# Side-chain substitutions in a minibinder against flavodoxin

A phenylalanine near the end of a hydrophobic helix is the landmark of this site on flavodoxin from Eubacteriales, a small electron-transfer protein. The starting design, a 94-residue minibinder, surrounds that ring with side chains from its three helices. All structures and binding effects described here come from computation, and none has been measured.

Target sequence: MKDLVVYYSLEGNTRQAAERIAERLHADILQLQTVKEILKSKMKFFIGGMQATFGVCAKLKPLALNPEQYDRIILGTPVWAGKATPAVNAFLKKFNVKNKVTALFTLSGGGDNDKCVRYLKKKLAHLRTTVALADRNHPDASENERKLNGFVEELINGQ

Starting binder sequence: SELKALEAKNMKEAGRLSGEMVRLKDELEDKPAWPKVKETMQEALANSPDELLGDIDPENMTEEDMVELLRRIIQALKDIIAYLKEVKAAEEAQ

In silico complex, binder last:
Amino acid sequence: MKDLVVYYSLEGNTRQAAERIAERLHADILQLQTVKEILKSKMKFFIGGMQATFGVCAKLKPLALNPEQYDRIILGTPVWAGKATPAVNAFLKKFNVKNKVTALFTLSGGGDNDKCVRYLKKKLAHLRTTVALADRNHPDASENERKLNGFVEELINGQ
Amino acid sequence: SELKALEAKNMKEAGRLSGEMVRLKDELEDKPAWPKVKETMQEALANSPDELLGDIDPENMTEEDMVELLRRIIQALKDIIAYLKEVKAAEEAQ
Repeated sequence: MKDLVVYYSLEGNTRQAAERIAERLHADILQLQTVKEILKSKMKFFIGGMQATFGVCAKLKPLALNPEQYDRIILGTPVWAGKATPAVNAFLKKFNVKNKVTALFTLSGGGDNDKCVRYLKKKLAHLRTTVALADRNHPDASENERKLNGFVEELINGQ
Repeated sequence: SELKALEAKNMKEAGRLSGEMVRLKDELEDKPAWPKVKETMQEALANSPDELLGDIDPENMTEEDMVELLRRIIQALKDIIAYLKEVKAAEEAQ
């Protein structure tokens, strides 16, 4: 099985989780980058939140890997306005990868992703395994390692 | 400082308006008008980082630039909310 971890990260929370997951799975890793990665995190949150609310797709820089060559994609995103990010929206729209996305990990202030999962399941017929992690400055972040370990164990054992 | 206090005030207002925008979106997303609303908003917001920044240099923002950018964000949120309220009123009139 050829695994790819695909993620977008603004403040490094999602990157840190993605790197841990990719290491544990021995997976390749692909960072989604937009052409305008220039705003401070607070301002990007509001502007990105407006875009995320209506499902706007960001303009992506060229991908370093071809995601269509992988068997399983593990998708990572911060939660903005209860949804995925414009970068993730663009990834799912532009590439023929939806059927390969079987897992999702999210980063949010309080570690909730129920609404985000509901929206994504409308597009991702094979999404089975999800985990909601908290940003590192939130008290609930103390549970991140346990949750991440359970997520990875499920992916290793899952067929 | 007065700029930091104004920034904090604008941050709080932007947060409040963002919540209202999401609540209105949630009310409308199952309505017949929603596909057109989504398309309209996607077109309007496609270039919003560049449009909101204008001449502000995002790599060298002053505190005054941050306050001004927040004011622009607040106005954009108000415009979105006004539009969604108009759509809601039109849906209820049917």

The landmark is the target's Phe54, which shares its helix with Met43, Phe46, Ile47 and Met50. Flanking this greasy strip are the target's Lys36, Lys59 and Lys115. Each mutant is made from, and compared with, the best design so far, called the template. Substitutions always refer to the binder.

## 1. P58D

The loop substitution P58D leaves predicted binding unchanged. Pro58 rests on the target's Ile38, whereas aspartate lies against neighbouring Leu39, and the binder's Ser48 gains a hydrogen bond to target Gln51. The loop seems able to trade contacts at little cost. The template stays.

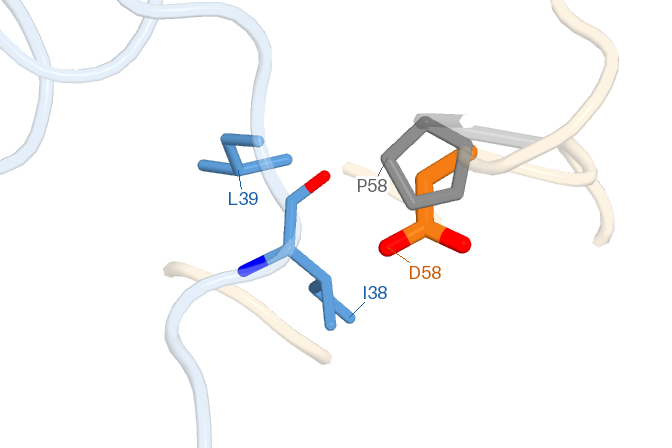
P58D beside target Ile38 and Leu39, with the old side chain gray, the new one orange and target residues blue. Throughout, dashed lines are the polar contacts of just the one model drawn; the discussion ignores those that don't recur across predictions.

## 2. E29F

With E29F, in helix 1, predicted binding is about the same. Glu29 both touches and hydrogen-bonds to the target's Tyr119; phenylalanine keeps only the packing. Either the ring compensates or the bond contributes little. Glutamate is retained.

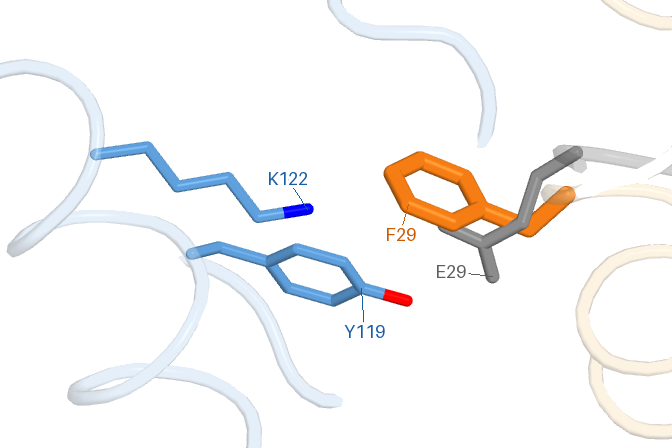
E29F with target Tyr119 and Lys122.

## 3. E29L and D50Q

Combining E29L with D50Q, in helix 2, is expected neither to help nor to hurt. Leu29 loses steady contact with the target's Tyr119, and Gln50 merely leans on target Lys36, where aspartate forms a salt bridge. These polar interactions appear dispensable, perhaps because water competes for them. Neither substitution is kept.

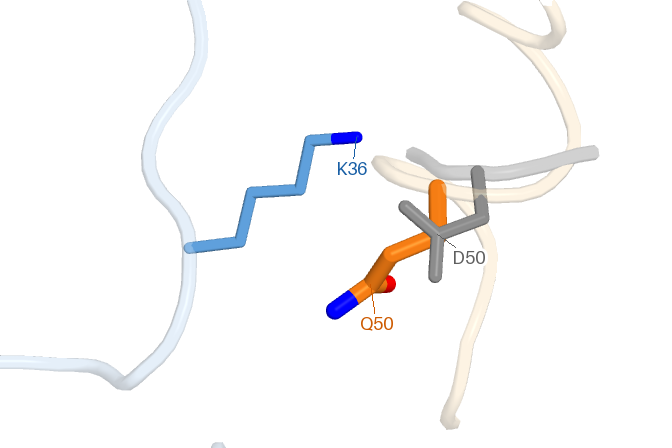
D50Q with target Lys36.

## 4. L52Y and P58V

Predicted binding is also unchanged by L52Y, in helix 2, together with P58V. Tyrosine takes over leucine's contact with the target's Ile47, and valine takes over proline's with Ile38. Preserving these nonpolar pairings may explain the tolerance. The starting design remains the template.

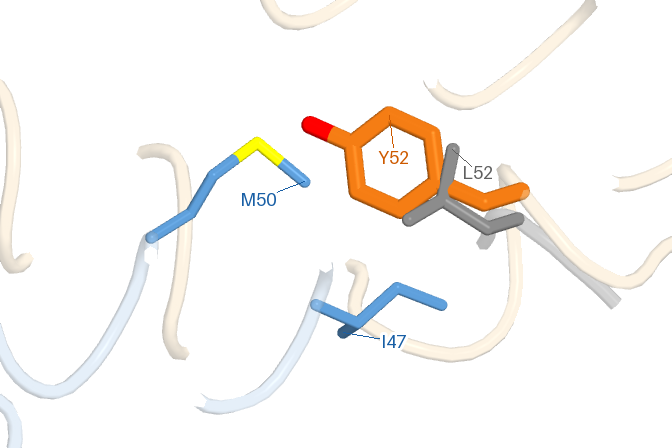
L52Y with target Ile47 and Met50.

## 5. K38Q and N47D

The helix 2 pair K38Q and N47D improves predicted binding. Lys38 only grazes the target's Phe54, but glutamine hydrogen-bonds to its backbone, where the end of a helix can leave carbonyls available. Asn47 has no lasting partner, while aspartate forms a salt bridge with target Lys59. The binder's Ser48 also bonds to target Gln51. Either substitution could account for the gain, and both enter the template.

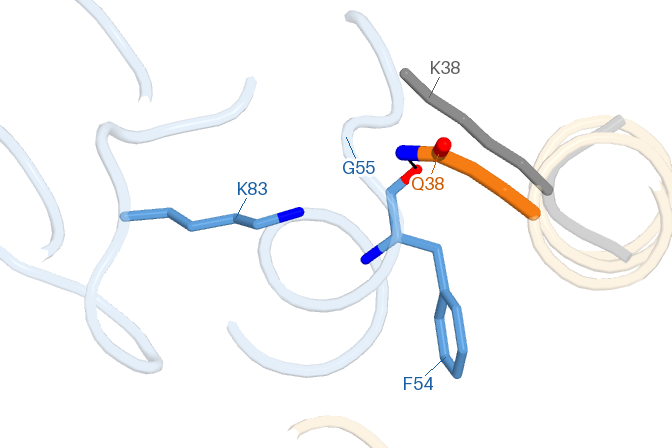
K38Q with target Phe54, Gly55 and Lys83.

## 6. A14M and M21L

Together, A14M and M21L in helix 1 are expected to hurt. Met21 spans the target's Met50, Thr53 and Phe54, of which the shorter leucine reaches only Phe54. Met14 still touches target Phe46, as alanine does, but the binder's Met11, Leu70 and Ile73 lose that ring. Crowding at 14 and lost reach at 21 are both plausible causes. The mutant is discarded.

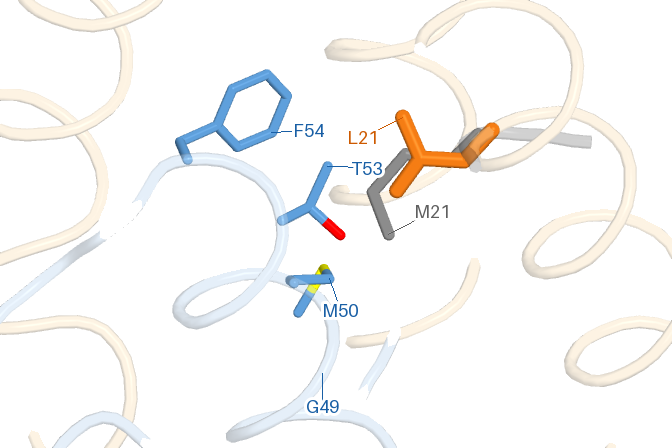
M21L with target Gly49, Met50, Thr53 and Phe54.

## 7. V22L and I80W

V22L in helix 1 and I80W in helix 3 jointly reduce predicted binding. Leucine exchanges valine's contact with the target's Ala81 for Met50 and Thr53. Tryptophan, perhaps too bulky, gives up isoleucine's hold on target Met50 and Phe54. The salt bridge from binder Asp26 to target Lys115 also disappears. The template stands.

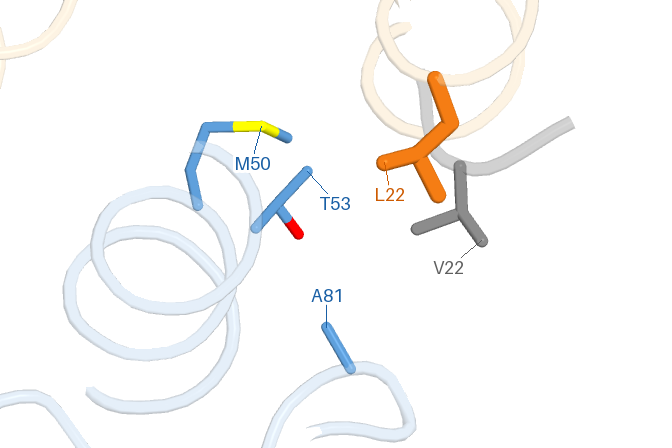
V22L with target Met50, Thr53 and Ala81.

## 8. L52F

On its own, L52F is expected to hurt. Phenylalanine keeps leucine's contact with the target's Ile47 and adds Met50, but binder Ser48 loses its bond to target Gln51. Since tyrosine is tolerated here in an earlier template, alongside P58V, ring size is an incomplete explanation. Leucine stays.

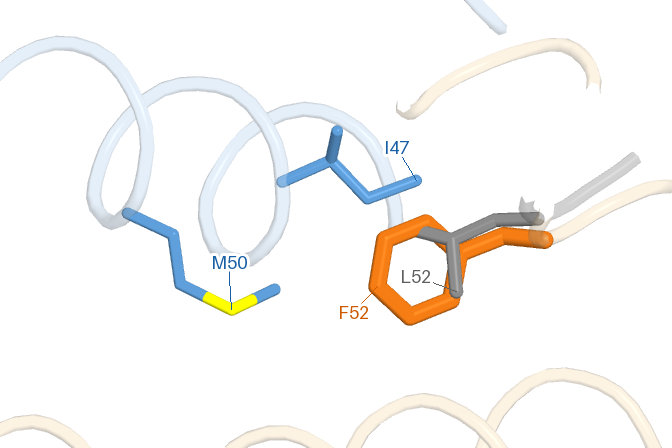
L52F with target Ile47 and Met50.

## 9. L45F

Predicted binding is reduced by L45F, in helix 2. Leu45 nestles among the target's Met50, Gln51 and Phe54, with a backbone hydrogen bond to Gln51; phenylalanine retains only Met50. The binder's Pro49 and Pro58 lose contacts too, suggesting that the rigid ring disturbs the wider fit. It is not adopted.

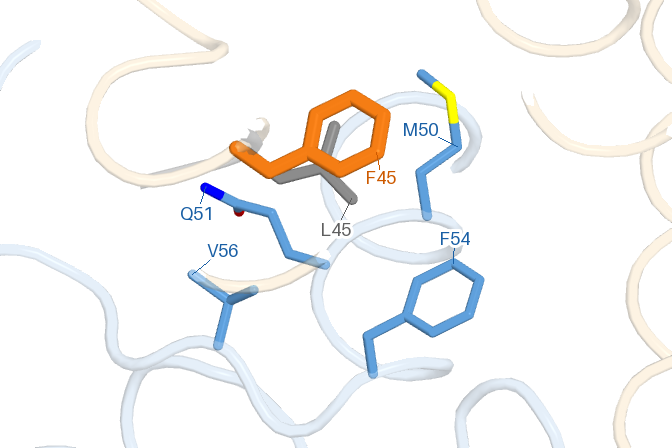
L45F with target Met50, Gln51, Phe54 and Val56.

## 10. Q42K

Q42K, also in helix 2, is expected to help. Lysine keeps glutamine's packing against the target's Val56 but loses its hydrogen bond to the Phe54 backbone. Meanwhile, binder Gln38 settles onto target Phe54, and binder Pro49 onto target Lys36. This added packing may outweigh the lost bond, though the contacts give no clear explanation. The mutant becomes the template.

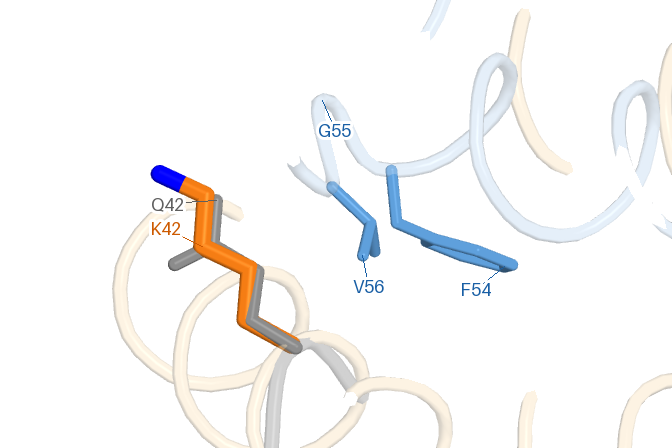
Q42K with target Phe54, Gly55 and Val56.

## 11. A14D and A46L

With A14D and A46L, in helices 1 and 2, predicted binding is greatly reduced. In the template, Ala14 sits against the target's Phe46, and Ala46 brushes Gln51 and Val56. The mutant cannot be placed reliably on the target, so its contacts are unknown. A charge pressed against an aromatic face, or a leucine short of room, could be responsible. Both alanines stay.

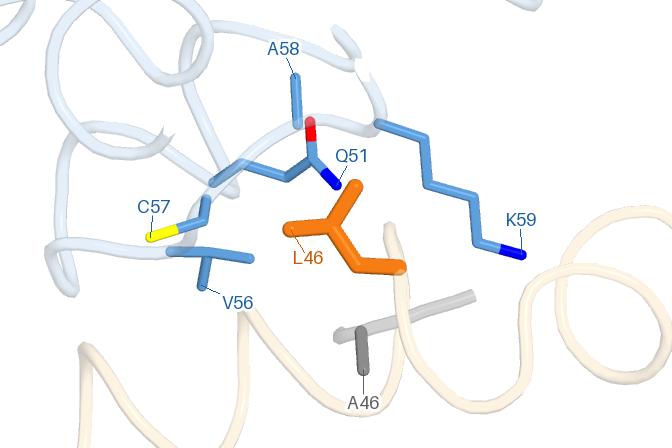
A46L, laid onto the template's pose, with target Gln51, Val56, Cys57, Ala58 and Lys59.

## 12. S18F and K42Q

Pairing S18F in helix 1 with the reversion K42Q improves predicted binding. Ser18 scarcely reaches the target's Phe46, whereas phenylalanine covers Phe45, Phe46 and Gly49, whose lack of a side chain leaves room for a ring. Gln42 keeps target Val56 and restores the bond to the Phe54 backbone. The reversion alone would recreate the previous, less favored template, so the gain probably comes from Phe18. Both are carried forward.

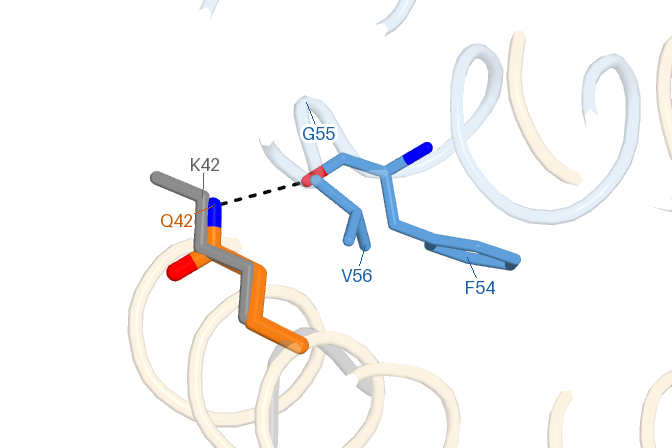
K42Q with target Phe54, Gly55 and Val56.

## 13. F18H and L84E

F18H, combined with L84E in helix 3, is expected to hurt. Histidine loses phenylalanine's contacts with the target's Phe45, Phe46 and Gly49, and glutamate loses leucine's with Phe54. The binder shifts, and its Met11 and Ala14 leave target Phe46. A new salt bridge from binder Glu29 to target Lys83 apparently cannot repay the lost hydrophobic burial. The template is kept.

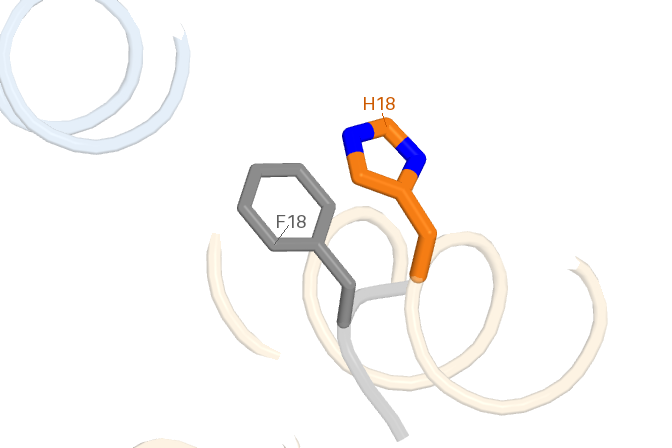
F18H, with the old binder laid onto the new pose and no target residue near enough to draw.

## 14. W34L and L77M

Predicted binding falls with W34L in helix 2 and L77M in helix 3. Met77 preserves leucine's contact with the target's Met50, but Leu34 no longer reaches Phe54 as tryptophan does, and binder Gln38 loses its bond to the Phe54 backbone. Removing the large ring is the likelier cause, although it is not tested alone. Neither substitution is retained.

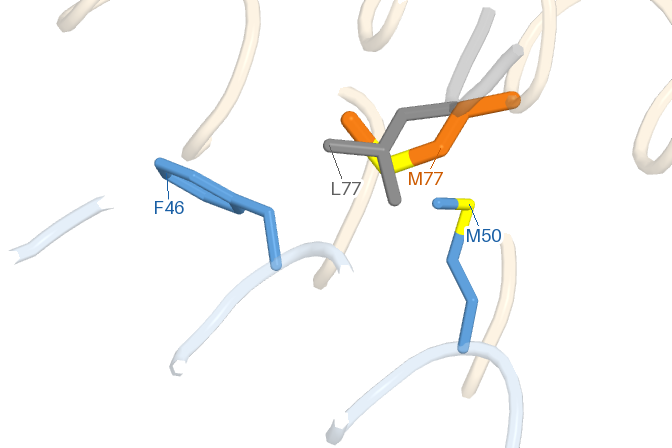
L77M with target Phe46 and Met50.

## 15. L52A

L52A is expected to hurt severely. Leucine lies firmly against the target's Ile47, which alanine hardly reaches. Elsewhere the interface rearranges: binder Val22 and Lys25 leave target Ala81, and new hydrogen bonds to target Tyr119 and Gly55 bring no rescue. A gap in the hydrophobic packing is the probable cost, and leucine stays.

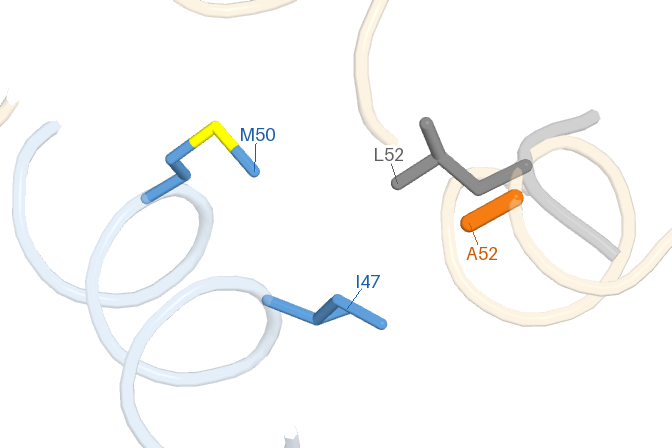
L52A with target Ile47 and Met50.

## What the target favors

The best design is mutant 12, which differs from the start by S18F, K38Q and N47D. Its interface is modelled with confidence, and its predicted binding is greatly improved over the start.

Final binder sequence: SELKALEAKNMKEAGRLFGEMVRLKDELEDKPAWPKVQETMQEALADSPDELLGDIDPENMTEEDMVELLRRIIQALKDIIAYLKEVKAAEEAQ

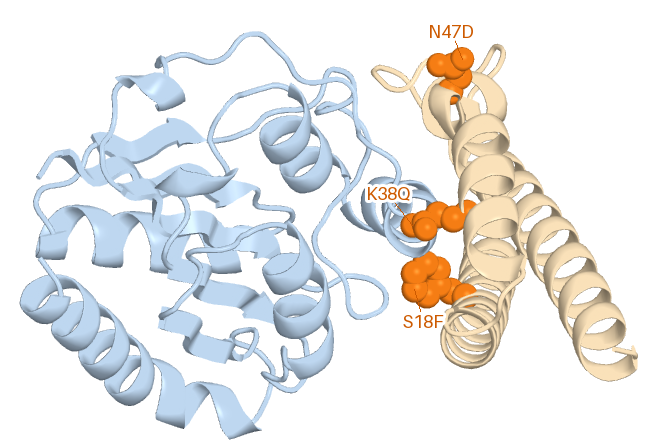
The final complex, with the target pale blue, the binder pale orange and side chains that differ from the start as orange spheres.

The predictions favor close nonpolar coverage of the target's helix. On the binder, this means an aromatic ring at 18, over target Phe45, Phe46 and Gly49, and leucines at 45 and 52, against target Met50 and Ile47 respectively. Paired substitutions suggest keeping binder Ala14 and Ala46 small, Met21 long, and Trp34, Ile80 and Leu84 around target Phe54.

At the rim, the predictions favor binder Gln38 and Asp47 as a pair, meeting the target's Phe54 backbone and Lys59. Binder positions 29, 50 and 58 appear permissive, and 42 accepts lysine or glutamine. They argue against phenylalanine at 45 or 52, most strongly against alanine at 52, and more tentatively against polar or charged side chains facing the target's aromatic rings.